The target is an AprI/Inh family metalloprotease inhibitor from Alphaproteobacteria.

Target sequence: MKRLVLAFLAIATPAMAADKLAPPSKVQTMWGDVAVMNAKDEDPCSVTLFDDKVPGGYRITQYDGCDKAYPVMAKVKAWRVYTDGQMSFADSKGKDLIRFKGKEYHYFAIKKVDGIAKIYSAQEVAE

Starting nanobody, numbered sequentially along the chain: QVQLVESGGGSVQAGGSLRLSCAASGRTDGIWFMAWFRQAPGKERENVAVIYWNSGSPYYAESVKGRFTISRDNAKNTVYLQMNSLKPEDTAVYYCAALAFVYDSGGEKVLVRYWGQGTQVTVSS

Folding the sequences together gives this model.
Amino acid sequence: MKRLVLAFLAIATPAMAADKLAPPSKVQTMWGDVAVMNAKDEDPCSVTLFDDKVPGGYRITQYDGCDKAYPVMAKVKAWRVYTDGQMSFADSKGKDLIRFKGKEYHYFAIKKVDGIAKIYSAQEVAE
Amino acid sequence: QVQLVESGGGSVQAGGSLRLSCAASGRTDGIWFMAWFRQAPGKERENVAVIYWNSGSPYYAESVKGRFTISRDNAKNTVYLQMNSLKPEDTAVYYCAALAFVYDSGGEKVLVRYWGQGTQVTVSS
Repeated sequence: MKRLVLAFLAIATPAMAADKLAPPSKVQTMWGDVAVMNAKDEDPCSVTLFDDKVPGGYRITQYDGCDKAYPVMAKVKAWRVYTDGQMSFADSKGKDLIRFKGKEYHYFAIKKVDGIAKIYSAQEVAE
Repeated sequence: QVQLVESGGGSVQAGGSLRLSCAASGRTDGIWFMAWFRQAPGKERENVAVIYWNSGSPYYAESVKGRFTISRDNAKNTVYLQMNSLKPEDTAVYYCAALAFVYDSGGEKVLVRYWGQGTQVTVSS
């Protein structure tokens, strides 16, 4: 009985679905300016997410100080999105350095790296 | 709400200089950084320069590095774009933007972007 219950939970395809890359249009609300933040909403740093291809995924640029606030950002060379809607920051070889889950403008680290807890995309003010 | 008012646009000969100003008013305590964008006729809007509100750290597009300088006056909530060695390809409407953290009605922190109305810069050859 216990082995049968574990087998059904493992069959739900979470790992295989999470490993398939999707086009950046899947998270179009995250294009452009994005704040990278800790859990206390302190020490935000700015990145910009683009939809053109680079080694490891899609182009990300960083404003000065991101790697001082969050050392892992020194290794980040690309961003990616997966078919389940998760996002990652990755190195130039496509190795995920940190993974995020969420939707629309707000994504949260699945496991914190260097204190990074959240990424928030800028919303346009209707005017 | 944050209101942004640009000024300082105009016409100048190639090689000349202009200084743009952007005054922020309203709820400015959440501003994270301010930026200048520009849009030439028939082209997409592009980032020109960014300044972090608290640190004053700047960032520049490659096309303007060494020619443009972004700065702020802390007391006036005002950002400046000093544009030197202007070229005809710098001709555009220049927009100020502010990116600010605000709290929505549920108390959740969100990042929002505000735009000014734009100011025309024309550089003649």

All structures and binding effects here are computed predictions, untested by experiment.

## Variant 1: V50T/R113D

Problem: Binder Val50 touches target Tyr63, while Arg113, in the CDR3 loop, forms salt bridges with target Asp33 and Glu124. What does V50T/R113D do?

Solution: The variant is a far poorer predicted binder, with no reliable placement on the target. Aspartate probably repels the two acids, though Thr50 may contribute.

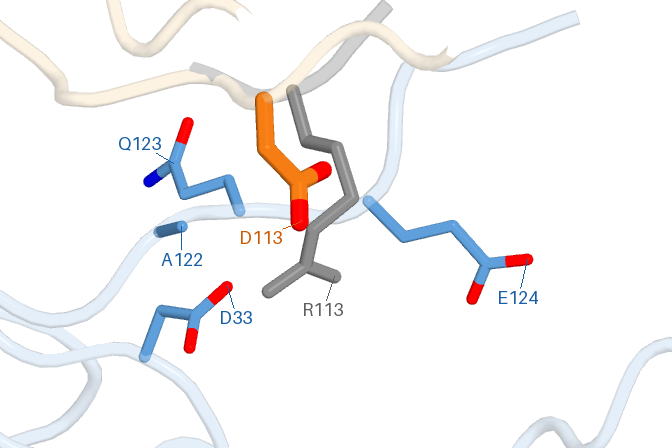
R113D near target Asp33 and Glu124, with the old side chain gray, the new one orange and the target blue. Each close-up shows one of several predicted models, with close polar atoms joined by dashes; the discussion ignores those that don't recur across predictions.

## Variant 2: F33T/F101Y

Problem: Binder Phe33 grazes target Ser46 and Tyr63, and Phe101 rests against target Ala35, Met37 and Pro44. How does F33T/F101Y fare?

Solution: It scores far below the parent, and no convincing complex emerges. Tyrosine's hydroxyl may suit that nonpolar patch badly, but neither mutation is tested alone.

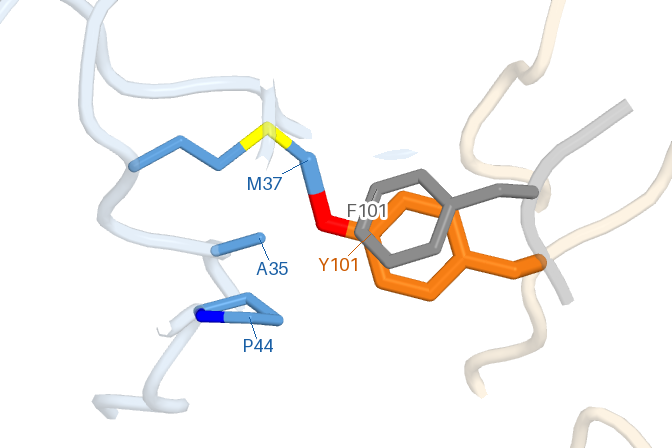
F101Y beside target Ala35, Met37 and Pro44.

## Variant 3: F101D/L111F

Problem: Binder Leu111 lies against target Ser121 and Ala122, and Phe101 covers the nonpolar patch. What follows from F101D/L111F?

Solution: By the model, binding is much less likely, and the geometry is uncertain. Burying a charge at 101 could be costly, as could crowding at 111.

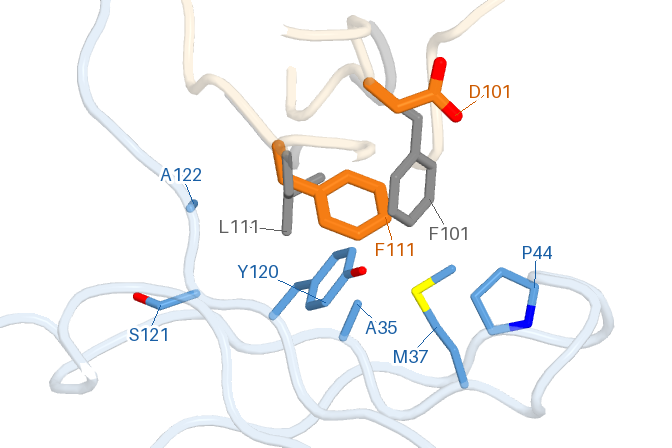
F101D/L111F overlaid on the parent's pose, near target Met37, Pro44, Ser121 and Ala122.

## Variant 4: L111Q

Problem: Besides its side-chain packing, binder Leu111 hydrogen-bonds backbone to backbone with target Gln123. What happens with L111Q?

Solution: The modelled interaction gets much weaker, leaving no dependable pose. Glutamine could make the same backbone bond, so leucine's nonpolar side chain appears to matter.

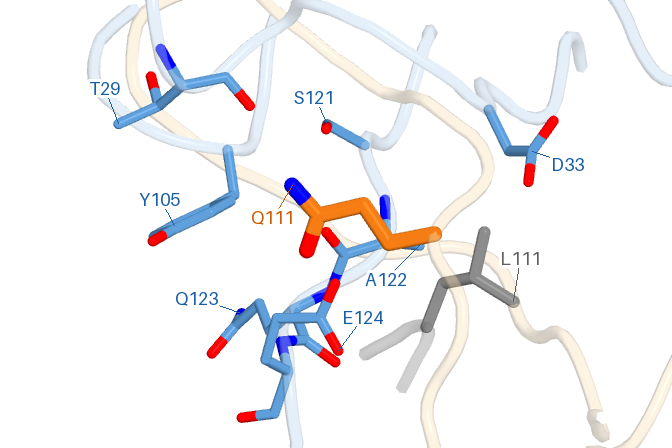
L111Q overlaid on the parent's pose, near target Ser121, Ala122 and Gln123.

## Variant 5: K109L

Problem: Lys109, in the binder's CDR3, touches target Asp41 and hydrogen-bonds to its backbone. How does K109L compare?

Solution: It is a better predicted binder and becomes the parent. Leu109 gives up the hydrogen bond, stays against Asp41 and adds target Tyr120. Packing against that ring plausibly outweighs the lost bond.

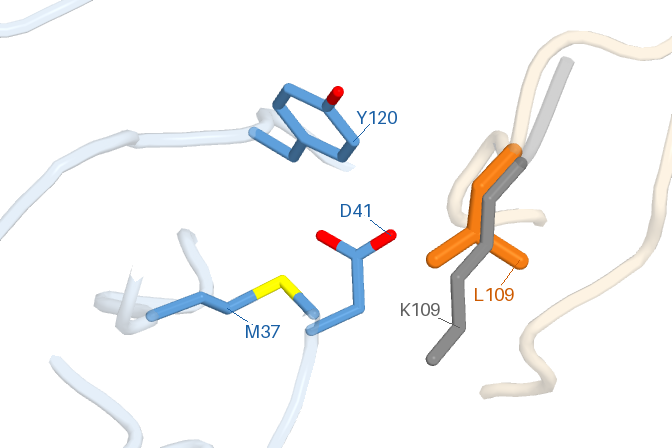
K109L among target Met37, Asp41 and Tyr120.

## Variant 6: V50L

Problem: Val50, in the binder's CDR2, leans on target Tyr63. What does V50L do?

Solution: The variant scores about level with the parent, so Val50 stays. Leucine meets the same tyrosine, suggesting that its extra carbon fits but finds nothing new.

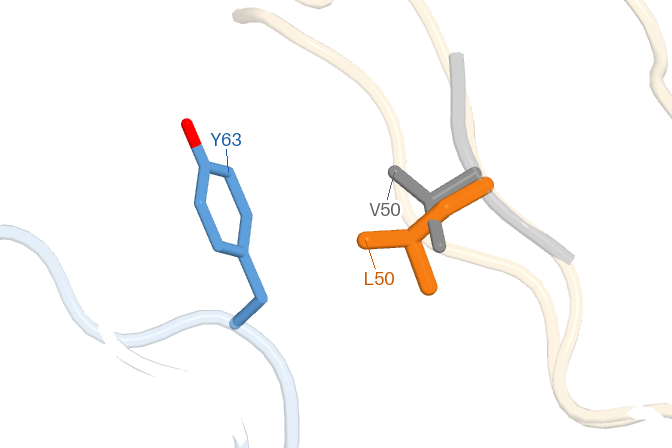
V50L beside target Tyr63.

## Variant 7: Y59W/R113E

Problem: Binder Tyr59 also contacts target Tyr63, while Arg113 pairs with target Asp33 and Glu124. What is the effect of Y59W/R113E?

Solution: This is a much poorer predicted binder, with no trustworthy pose. As with aspartate at 113, charge repulsion is a likely cause, although the bulky tryptophan could also interfere.

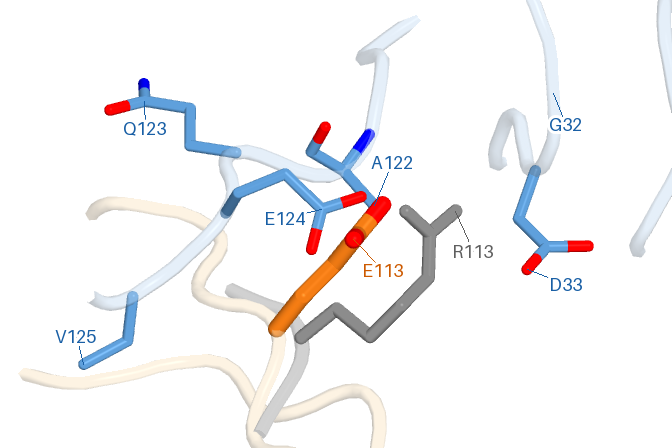
R113E overlaid on the parent's pose, near target Asp33 and Glu124.

## Variant 8: L109F/V112I

Problem: Binder Leu109 touches target Asp41 and Tyr120, and Val112 touches target Val125. How does L109F/V112I fare?

Solution: The modelled interaction gets stronger, and both mutations carry forward. The old contacts persist, while Phe109 adds target Met37 and Ile112 adds target Gln123. Binder Tyr52 also gains a hydrogen bond to target Ser46. Larger nonpolar side chains probably fill the interface better, though their contributions cannot be separated.

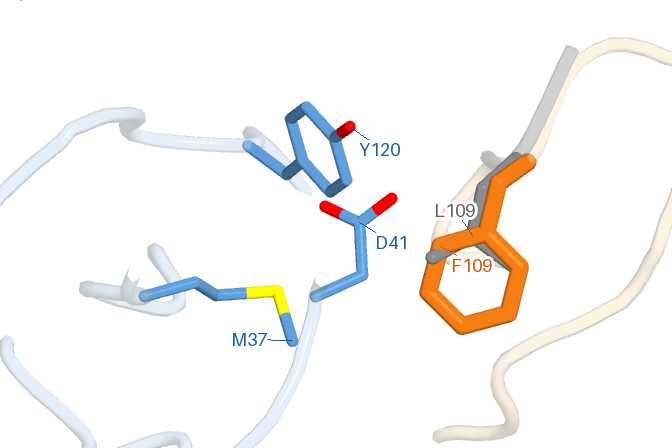
L109F among target Met37, Asp41 and Tyr120.

## Variant 9: F109G/R113K

Problem: Binder Phe109 spans target Met37, Asp41 and Tyr120, and Arg113 bridges target Asp33 and Glu124. What happens with F109G/R113K?

Solution: It scores far below the parent. Lys113 keeps both salt bridges, but Gly109 hardly reaches the target. Binder Tyr52 also loses target Ser46, and binder Leu99 loses target Asp33. The missing ring is a plausible cause, but lysine may be an imperfect substitute too.

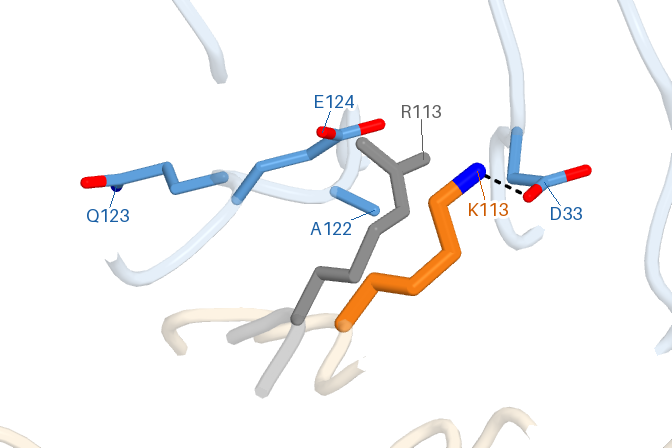
R113K near target Asp33 and Glu124.

## Variant 10: F33R/Y52F

Problem: Phe33, in the binder's CDR1, only brushes target Asp33 and Ser46. Binder Tyr52 hydrogen-bonds to Ser46 and touches target Tyr63 and Asp64. What does F33R/Y52F do?

Solution: The result is a far better predicted binder and the new parent. Arg33 forms a salt bridge with target Asp33, hydrogen-bonds to Ser46 and lies against Tyr63. Phe52 still contacts Ser46 and Tyr63 without the hydroxyl, while binder Phe109 slips off target Met37. Arginine seems to take over the bond to Ser46 while adding a complementary charge, though the gain belongs to the pair.

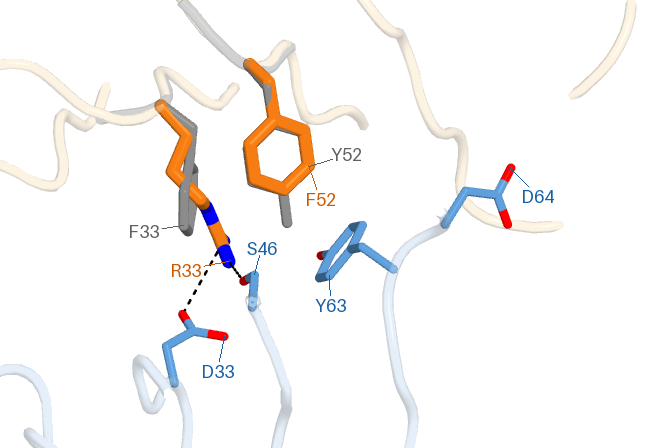
F33R/Y52F with target Asp33, Ser46, Tyr63 and Asp64.

## Variant 11: R33H/I112L

Problem: Binder Arg33 engages target Asp33, Ser46 and Tyr63, and Ile112 meets target Gln123 and Val125. How does R33H/I112L compare?

Solution: The model rates it less likely to bind. Leu112 keeps both neighbors, but His33 retains only the Ser46 hydrogen bond. Shorter and mostly uncharged, histidine probably cannot replace arginine's salt bridge and packing, although leucine's shape may also matter.

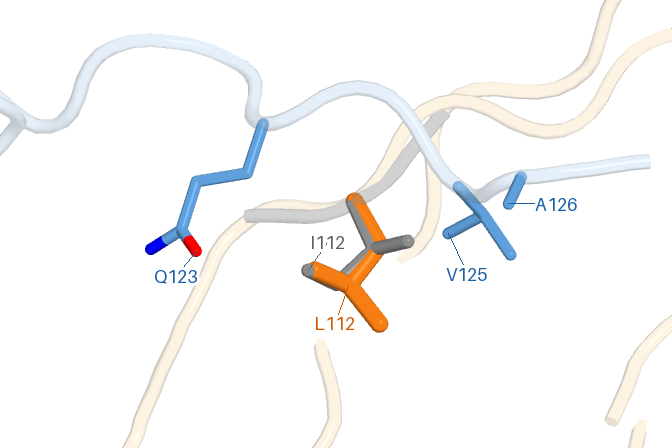
I112L beside target Gln123, Val125 and Ala126.

## Variant 12: W32K/F52V

Problem: Binder Trp32 covers target Ala35, Pro44, Cys45 and Ser46, and Phe52 touches target Ser46 and Tyr63. What follows from W32K/F52V?

Solution: The modelled interaction gets far weaker. Lys32 merely skims Pro44, and Val52 keeps only Tyr63. New hydrogen bonds, from binder Arg33 to target Thr48 and Tyr63 and from binder Ser55 to target Asp64, apparently cannot offset the lost aromatic packing.

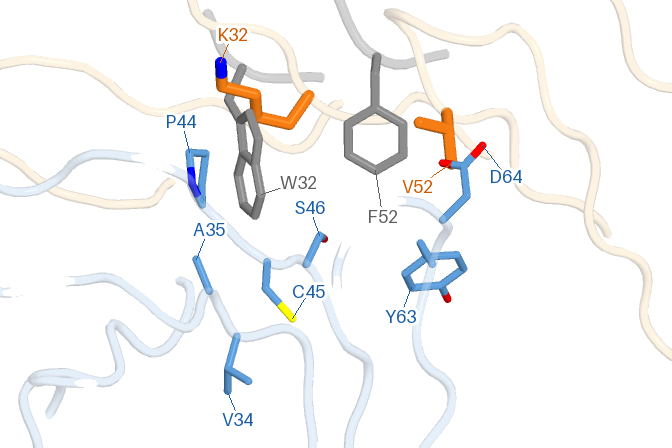
W32K/F52V with target Ala35, Pro44, Cys45, Ser46 and Tyr63.

## Variant 13: F101L/Y114D

Problem: Binder Phe101 sits on target Ala35, Met37 and Pro44, whereas Tyr114 has no consistent target contact in this parent. What is the effect of F101L/Y114D?

Solution: The variant scores far below the parent and cannot be placed reliably. Leucine may underfill the patch, or Asp114 may be unwelcome near an acidic surface.

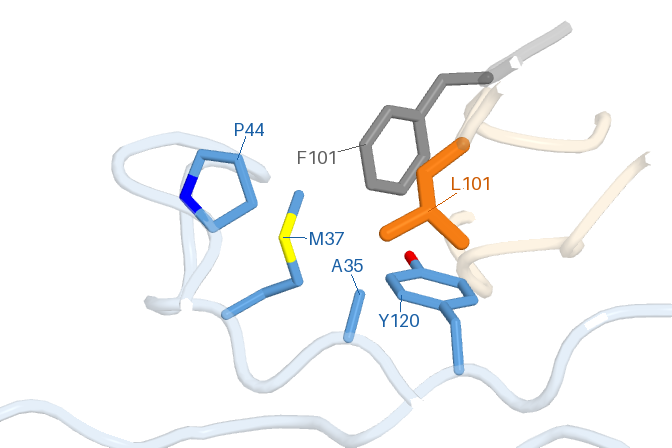
F101L overlaid on the parent's pose, near target Ala35, Met37 and Pro44.

## Variant 14: Y59P/R113F

Problem: Binder Tyr59 now touches target Tyr63 and Asp64, hydrogen-bonding to the latter's backbone. Arg113 still pairs with target Asp33 and Glu124. How does Y59P/R113F fare?

Solution: It is much less likely to bind, by the model. Phe113 preserves packing and backbone bonding but forms no salt bridges, and Pro59 reaches only Tyr63. Both the lost charge and the lost hold on Asp64 could contribute.

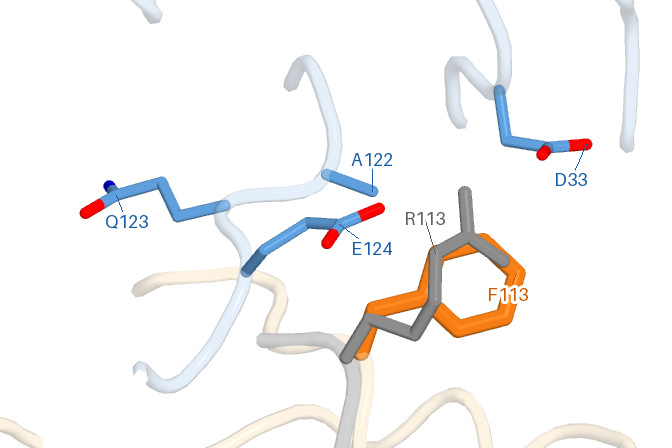
R113F near target Asp33, Ala122 and Glu124.

## Variant 15: L111T

Problem: Binder Leu111 remains against target Ser121 and Ala122. What does L111T do?

Solution: A far poorer predicted binder results, with no credible pose. Threonine is shorter and more polar, so, like glutamine, it probably cannot reproduce leucine's fit.

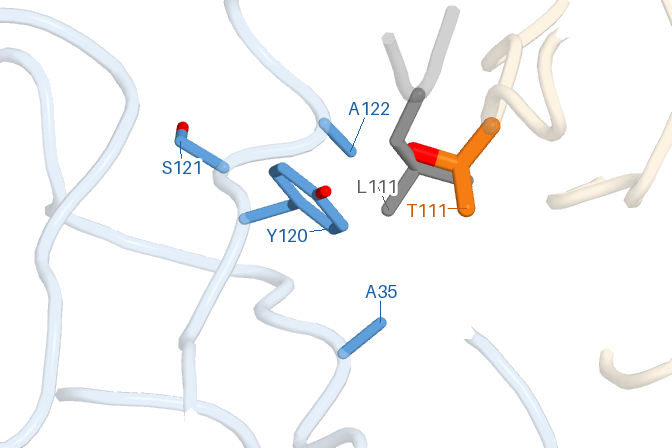
L111T near target Tyr120, Ser121 and Ala122.

## Variant 16: Y114P

Problem: Binder Tyr114 follows Arg113 but has no lasting contact with the target. What happens with Y114P?

Solution: The modelled interaction gets much weaker, and the pose becomes uncertain. Direct contacts do not explain this. Proline may distort the neighboring backbone that pairs with target Gln123, or tyrosine may support the loop's shape.

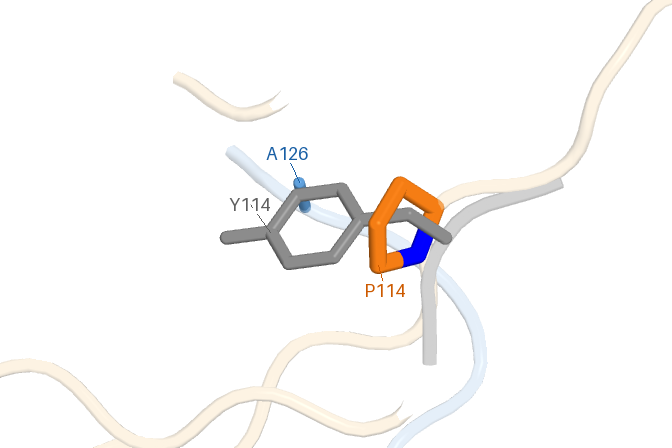
Y114P overlaid on the parent's pose, near target Ala126.

## What the target wants

The best design is variant 10, which carries F33R/Y52F/K109F/V112I relative to the start. It is a far better predicted binder than the starting nanobody, with a confidently modelled interface.

Final sequence: QVQLVESGGGSVQAGGSLRLSCAASGRTDGIWRMAWFRQAPGKERENVAVIFWNSGSPYYAESVKGRFTISRDNAKNTVYLQMNSLKPEDTAVYYCAALAFVYDSGGEFVLIRYWGQGTQVTVSS

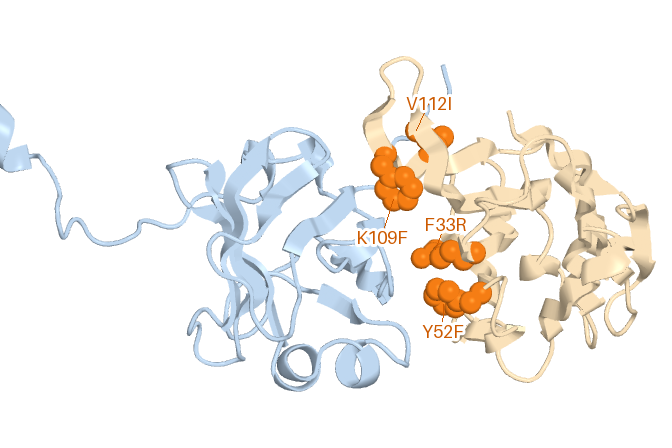
The final complex, with the target pale blue, the binder pale orange and side chains that differ from the start as orange spheres.

The predictions favor long, positive side chains facing the target's acids: binder Arg33 at target Asp33, and binder Arg113 at Asp33 and Glu124. Around them, they favor aromatic packing, with binder Trp32 and Phe101 over target Ala35 and Pro44, and binder Phe52 and Tyr59 against target Tyr63. These preferences come from paired mutations, so individual contributions are uncertain.

Single mutations give firmer evidence. Binder position 111 favors leucine against target Ser121 and Ala122. Position 109 favors a nonpolar side chain reaching target Tyr120, a role phenylalanine fills in the final design. Position 50 accepts valine or leucine.

The predictions argue against acidic or uncharged residues at binder position 113, polar residues at 101 or 111, stripping bulk from 32, 52 or 109, and proline at 114, beside the stretch of CDR3 that pairs with the target's backbone.